The target was a bacterial NrdH-redoxin, or possibly one domain of it: MTEVVVYSSNMCGPCEMVKGYLKLNNVNFVEKNVTTDQKGRSELTEQGFDSTPVAMIGDQWISGFDVKEIDAAIALVRQTE

The starting binder was an antibody Fv: VH: EVQLQESGPSLVKPSQTLSLTCSVTGDSVTSEARSWIRKFPGNKLEYMGYISTEGGAYYHPSLKSRISITRDTSKNQYYLQLNSVTTEDTATYYCASFLGVVWGAGTTVTVSS VL: DIVLTQSPATLSVTPGDSVSLSCRASQSVSVILHWYQQKSHESPRLLIKYASRSASGIPSRFSGSGSGTDFTLSINSVETEDFGMYFCQQLESDPRTFGGGTKLEIK

Here is the predicted structure of the unmutated complex.
Amino acid sequence: MTEVVVYSSNMCGPCEMVKGYLKLNNVNFVEKNVTTDQKGRSELTEQGFDSTPVAMIGDQWISGFDVKEIDAAIALVRQTE
Amino acid sequence: EVQLQESGPSLVKPSQTLSLTCSVTGDSVTSEARSWIRKFPGNKLEYMGYISTEGGAYYHPSLKSRISITRDTSKNQYYLQLNSVTTEDTATYYCASFLGVVWGAGTTVTVSS
Amino acid sequence: DIVLTQSPATLSVTPGDSVSLSCRASQSVSVILHWYQQKSHESPRLLIKYASRSASGIPSRFSGSGSGTDFTLSINSVETEDFGMYFCQQLESDPRTFGGGTKLEIK
Repeated sequence: MTEVVVYSSNMCGPCEMVKGYLKLNNVNFVEKNVTTDQKGRSELTEQGFDSTPVAMIGDQWISGFDVKEIDAAIALVRQTE
Repeated sequence: EVQLQESGPSLVKPSQTLSLTCSVTGDSVTSEARSWIRKFPGNKLEYMGYISTEGGAYYHPSLKSRISITRDTSKNQYYLQLNSVTTEDTATYYCASFLGVVWGAGTTVTVSS
Repeated sequence: DIVLTQSPATLSVTPGDSVSLSCRASQSVSVILHWYQQKSHESPRLLIKYASRSASGIPSRFSGSGSGTDFTLSINSVETEDFGMYFCQQLESDPRTFGGGTKLEIK
């Protein structure tokens, strides 16, 4: 099972864009809201990110709402399923 | 199938508060951000704001002092409240999914004495 | 606020004609631009998402192109049901904004 995680925060328009985009593409994901989730915040900072959103799709870490990068990561995951 | 339906008054007097309800079926109101959009006479569309998946709201800066967007997850509804209306708030009001895939049918609200 | 300027304001055509509608943004919106159709007495209908991707159930005669500040909606061989208003919307920056619309009408 390929894991997809969205690291988000409160009052983050781009975070809502990423989540909505994944839903539109029928991609299930686990949300980790770093405003309220200390473990999620630590996971994000350990990977070197200091802002949200960040989407982990398979082994790809995508910062921000980047349609091209997200599409590429979804396509890669779907090829290996 | 996701459906959105607006409800509320069609006539509101100046200085009163406009209150609208969007009923969501086929999806949870919390599964994505939910928008309010209005269309003025003359075909101008304005994005009024949204309520996020965690319940916080974003508002258009020009409306920020008098708008409120809230929800009730137990009823699977979200709401628009616009205070101190004037005739310039006469418009058709839509609820819509965050990415514009699904729109309600719209409800026309006239602000008049 | 990002201003979207649509041109022309009105486009009069005969069914069967092919047309292009323009949307120009006051600053880059990358590809985060949607196109909607709105017929009389209907709510807006999403046609093209993210500049060039057809929405579900949209006829292939509709296509979109562009990135950054200049975007085009093309309708190949206009049909009678295509007459109505067309709006672009940018979703790159809050507040999200719409263009003023192009009216497609029968000549």

The site centred on the target helix that runs through Gly13, Glu16, Met17, Lys19, Gly20, Tyr21, Lys23 and Leu24. Beside it lay the loop from Ser9 to Cys12, another loop bearing Phe65, and the helical residues Val67 and Asp71. Below, H: and L: mark the antibody's heavy and light chains, each numbered sequentially, and unprefixed residues belong to the target. Nothing was measured experimentally: all structures and binding effects were computational predictions. Each mutant was built on the best design so far, the incumbent, and compared with it.

Given H:p.Glu54Tyr + L:p.Arg53Tyr, the model expected greatly diminished binding. H:Glu54, in CDR-H2, had rested against Asn10 and hydrogen-bonded to the Met11 backbone, despite the nearby negative charge of Glu16. L:Arg53, in CDR-L2, had formed a hydrogen bond with Tyr21 and a salt bridge with Asp71. Tyrosine could not supply that salt bridge, but the mutant could not be placed reliably on the target, and neither mutation could be singled out.

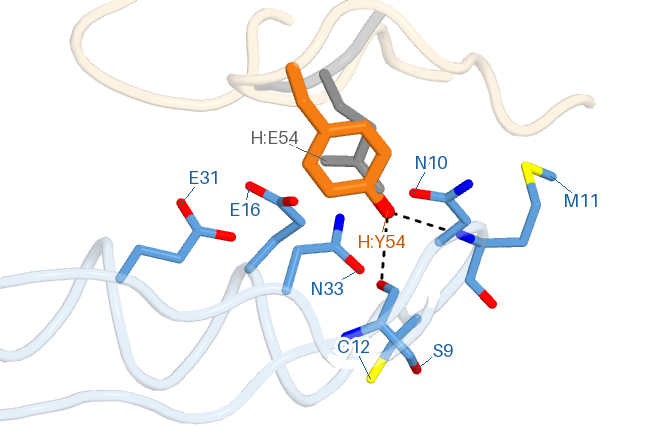
H:p.Glu54Tyr is shown with the old side chain in gray, the new one in orange, and target residues including Asn10, Met11 and Glu16 in blue. Each close-up shows one of several predicted models, with close polar atoms joined by dashes; the description keeps to bonds found in a majority of the models.

In terms of predicted binding, H:p.Glu54Asp + L:p.Leu91Asn was a long step backward. The first mutation shortened the acid at the Asn10 loop, while the second put a polar amide where a CDR-L3 leucine had touched Met17. An amide is a poor partner for methionine, though with no dependable model of the complex, that explanation remained tentative.

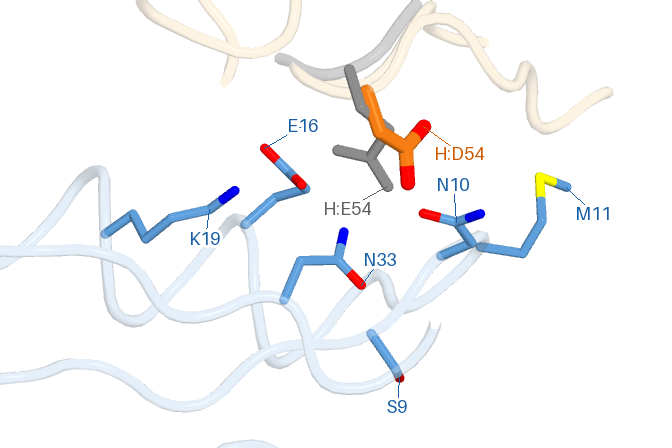
H:p.Glu54Asp is shown beside Asn10, Met11 and Glu16.

Had H:p.Ser52Lys been adopted, the target would have been held more weakly, according to the prediction, and so the starting design stayed. Lysine at this CDR-H2 position lay against Glu16 as serine had, but formed no salt bridge. Meanwhile H:Thr53 lost its packing against Glu16, and H:Glu54 let go of Asn10 and the Met11 backbone. The long, flexible side chain apparently unsettled its neighbours.

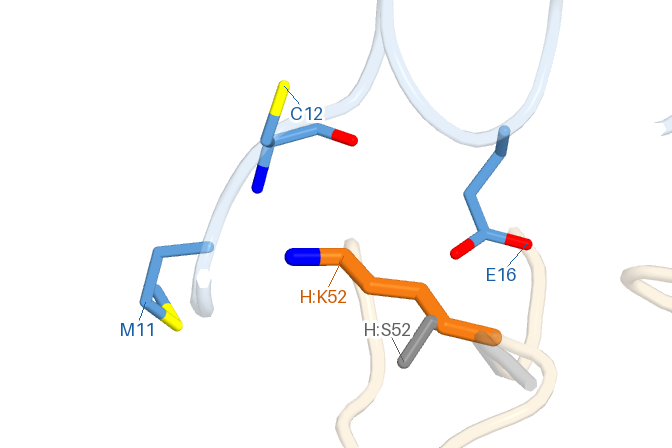
H:p.Ser52Lys is shown with Met11, Cys12 and Glu16.

With H:p.Ala33Arg, the model expected binding to fall sharply. The CDR-H1 alanine had sat directly against Glu16, and the arginine mutant yielded no trustworthy binding arrangement. A space suited to a methyl group probably could not admit arginine, however attractive the opposite charge.

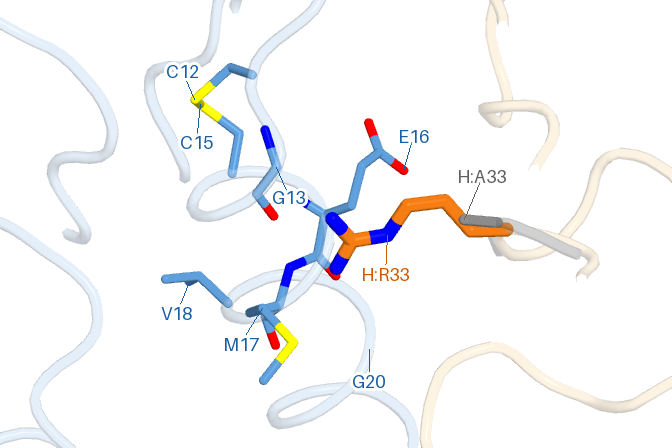
H:p.Ala33Arg is overlaid on the incumbent's pose, near Gly13, Glu16 and Met17.

For computed binding, H:p.Glu54Asn + L:p.Arg53His marked a large retreat from the incumbent. H:Asn54 removed the like-charge pairing with Glu16 and hydrogen-bonded to Asn10, but gave up the bond to the Met11 backbone. L:His53, shorter than arginine and mostly neutral, kept no stable hold on Tyr21 or Asp71. Either loss could have outweighed the relief from repulsion.

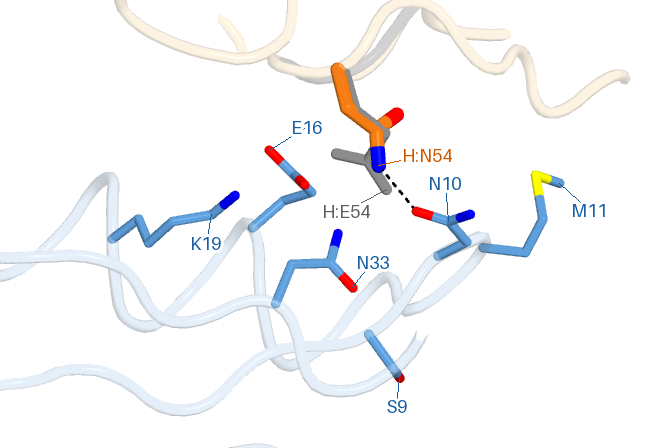
H:p.Glu54Asn is shown near Asn10, Met11 and Glu16.

With H:p.Glu54Asp + L:p.Ile32Val adopted, the target was predicted to be held more tightly, and this mutant became the incumbent. Both side chains were shorter, yet H:Asp54 kept the glutamate's contacts and L:Val32, in CDR-L1, still met Phe65. Elsewhere H:Leu99 reached Leu24 and L:Val31 reached Val67. Lys23 lost both its salt bridge to H:Glu32 and its unfavourable proximity to H:Arg34, and L:Leu91 left Met17.

The pair may have let the antibody settle better onto the hydrophobic surface, though neither mutation could be credited alone. Since aspartate was tolerated here, suspicion for the earlier loss shifted toward L:p.Leu91Asn.

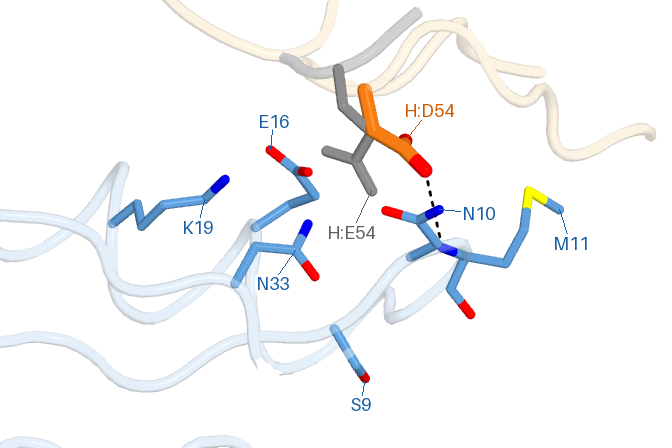
H:p.Glu54Asp is shown among Ser9, Asn10, Met11 and Glu16.

Given L:p.Tyr50Gly, the model expected much poorer binding. The CDR-L2 tyrosine had covered Tyr21, Phe65 and Val67, whereas glycine made no lasting contact. The new Leu24 and Val67 contacts disappeared too, although H:Leu99 picked up Tyr21 and the Lys23 salt bridge returned. This hydrophobic patch seemed to need a substantial side chain over it.

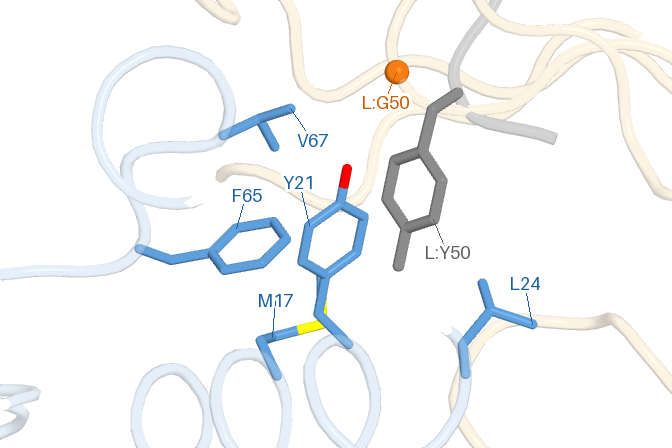
L:p.Tyr50Gly is shown facing Tyr21, Phe65 and Val67.

In predicted binding, H:p.Gly56Thr + L:p.Val31Trp fell far behind the incumbent. H:Gly56, in CDR-H2, had only grazed Met11, while L:Val31, in CDR-L1, had fitted against Val67. The mutant's position on the target was uncertain. Threonine may have strained the loop, or tryptophan may have crowded Val67.

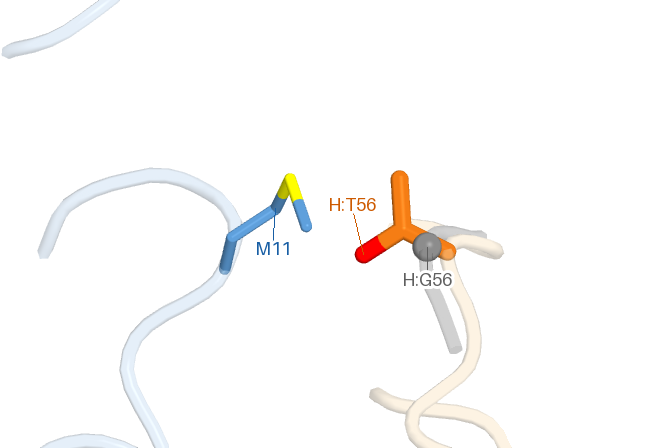
H:p.Gly56Thr is shown next to Met11.

Had H:p.Leu99Asn been adopted, the modelled grip would have been far weaker. The CDR-H3 leucine had lain along the helix over Met17, Gly20 and Leu24, whereas asparagine merely brushed Gly20 and Leu24. A helical glycine leaves a shallow hollow, which leucine presumably filled better than a polar amide of similar size.

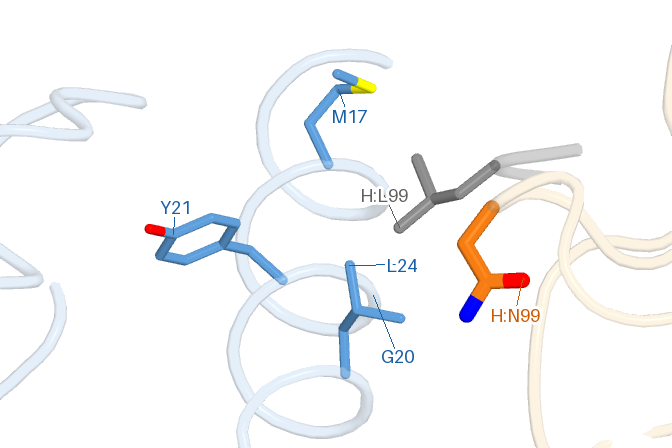
H:p.Leu99Asn is shown against Met17, Gly20, Tyr21 and Leu24.

Given H:p.Arg34Trp, the model expected improved binding, and the mutation was carried forward. Neither the arginine nor the tryptophan at this CDR-H1 position touched the target consistently, so the contacts did not explain the gain. An indirect effect on the antibody's own packing or charge was possible.

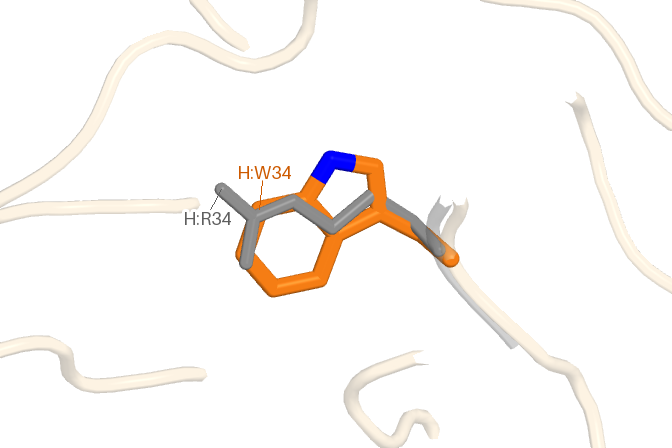
H:p.Arg34Trp is shown with no target residue close enough to be drawn.

In terms of predicted binding, L:p.Lys49Tyr + L:p.Tyr50Ile was neither a clear gain nor a clear loss, and the incumbent stayed. At framework position L:49, tyrosine packed against Leu24, which lysine had only skimmed. L:Ile50 covered Tyr21 and Phe65, as the incumbent's tyrosine did, and also Val67. L:Leu91 regained Met17, but H:Leu99 lost Leu24. At least in this pairing, an aliphatic side chain could apparently stand in for the ring at L:50.

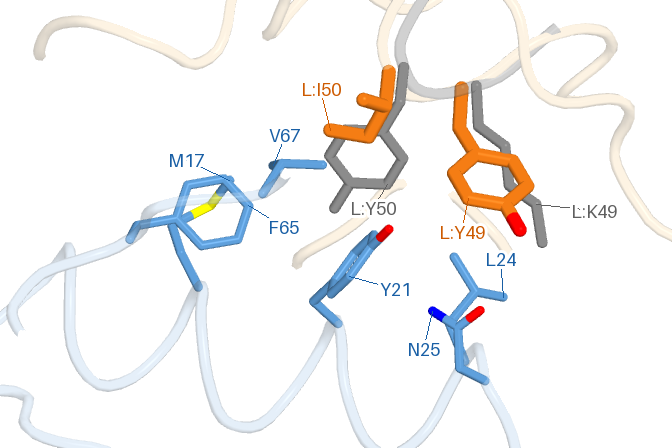
L:p.Lys49Tyr + L:p.Tyr50Ile is shown with Tyr21, Leu24, Phe65 and Val67.

Had L:p.Arg53Ile been adopted, the target would have been held much more weakly in the model. Isoleucine made only glancing contact with Tyr21, and both the hydrogen bond and the Asp71 salt bridge were gone. This single mutation suggested that arginine's reach and charge mattered, in keeping with the earlier tyrosine and histidine mutants.

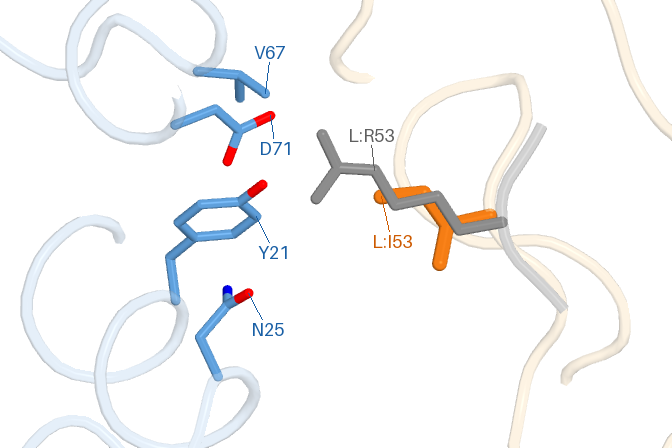
L:p.Arg53Ile is shown near Tyr21, Val67 and Asp71.

With H:p.Phe98Leu + H:p.Leu99Tyr, the model expected severely reduced binding. H:Phe98 had pressed against Glu16 and Met17, with H:Leu99 continuing along the helix to Leu24. No convincing complex emerged once the ring moved to the next CDR-H3 position. Shape probably mattered as well as hydrophobicity, although the two mutations could not be separated.

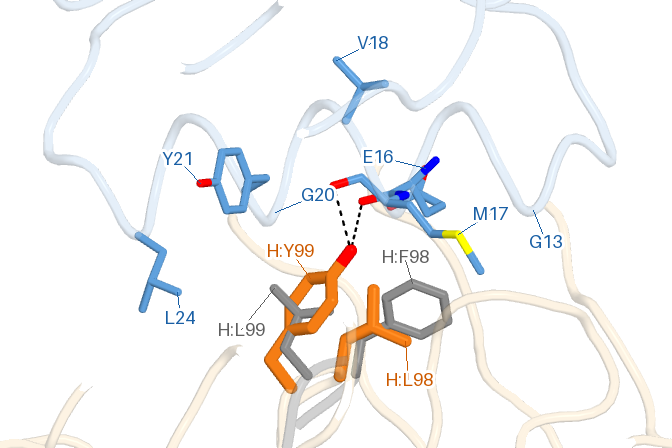
H:p.Phe98Leu + H:p.Leu99Tyr is shown along Glu16, Met17, Gly20 and Leu24.

For computed binding, H:p.Ser52Tyr was an improvement, and it became the new incumbent. Serine had touched only Glu16, while tyrosine kept that contact and extended over Met11 and Cys12. Since lysine had fared worse here in the starting design, size alone was an unlikely explanation. A flat, neutral ring seemed to suit these sulfur-containing residues.

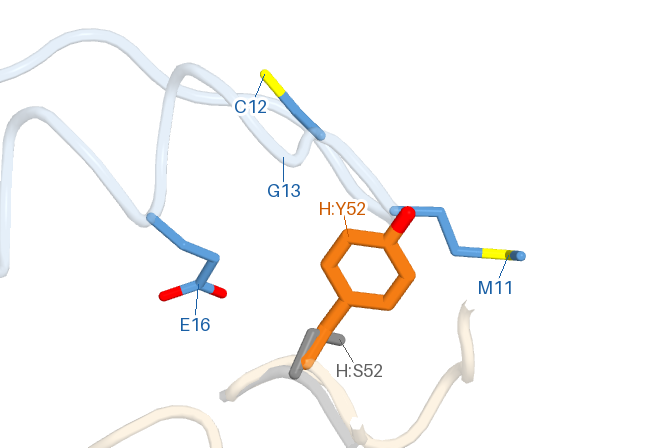
H:p.Ser52Tyr is shown with Met11, Cys12, Gly13 and Glu16.

Had H:p.Phe98Lys been adopted, the predicted hold would have loosened greatly. The phenyl ring against Glu16 and Met17 gave way to a charged chain, and the model found no secure placement for the antibody. Any attraction to Glu16 probably could not repay the lost nonpolar packing.

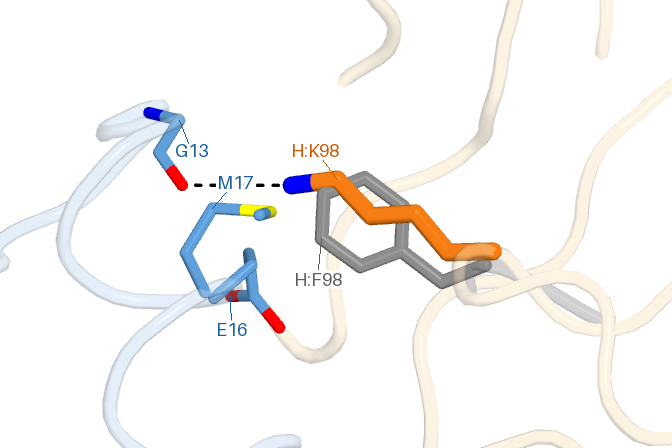
H:p.Phe98Lys is shown beside Gly13, Glu16 and Met17.

Given H:p.Tyr52Arg + H:p.Phe98Tyr, the model expected markedly diminished binding. H:Arg52 touched Met11 and Glu16, but lost Cys12 and made no salt bridge, while H:Asp54 drew away from Asn10 and Glu16. H:Tyr98 kept the ring's packing and added a hydrogen bond to the Gly13 backbone. The disturbance in CDR-H2 recalled the lysine mutant and made arginine the likelier cause, although the tyrosine was never tested alone.

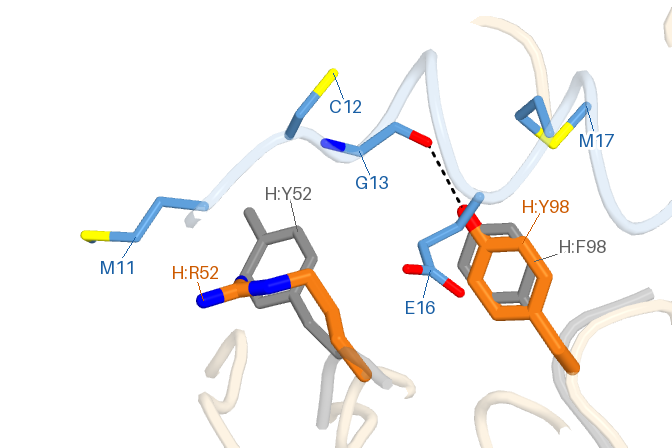
H:p.Tyr52Arg + H:p.Phe98Tyr is shown with Met11, Cys12, Gly13, Glu16 and Met17.

The best design overall carried H:p.Arg34Trp + H:p.Ser52Tyr + H:p.Glu54Asp + L:p.Ile32Val. It was predicted to bind far better than the start, with a confidently modelled interface, and its sequence was: VH: EVQLQESGPSLVKPSQTLSLTCSVTGDSVTSEAWSWIRKFPGNKLEYMGYIYTDGGAYYHPSLKSRISITRDTSKNQYYLQLNSVTTEDTATYYCASFLGVVWGAGTTVTVSS VL: DIVLTQSPATLSVTPGDSVSLSCRASQSVSVVLHWYQQKSHESPRLLIKYASRSASGIPSRFSGSGSGTDFTLSINSVETEDFGMYFCQQLESDPRTFGGGTKLEIK

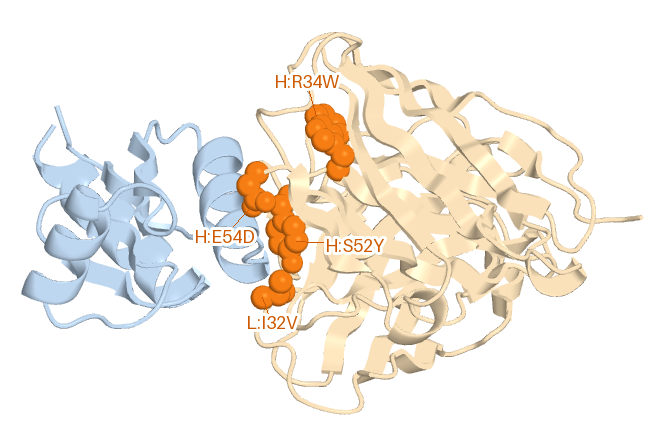
The whole final complex is shown with the target in pale blue, the binder in pale orange, and the side chains that differ from the start as orange spheres.

Taken together, the predictions favoured well-fitted hydrophobic side chains across the middle of this site: phenylalanine at H:98 over Glu16 and Met17, leucine at H:99 over Met17, Gly20 and Leu24, and tyrosine at H:52 over Met11 and Cys12. The patch of Tyr21, Phe65 and Val67 called for nonpolar bulk at L:50, with valines at L:31 and L:32 beside it. Polar anchors completed the interface: arginine at L:53 for Tyr21 and Asp71, an acid at H:54 for the Met11 backbone, and the never-varied H:Thr53 for Glu16 and Lys19. Alanine at H:33 and, away from the target, tryptophan at H:34 were also preferred to arginine.

The predictions argued against chasing Glu16 with lysine or arginine, since every mutant that added such a charge at H:33, H:52 or H:98 fared worse. They likewise disfavoured making H:99 polar, emptying L:50 and giving up the salt bridge to Asp71.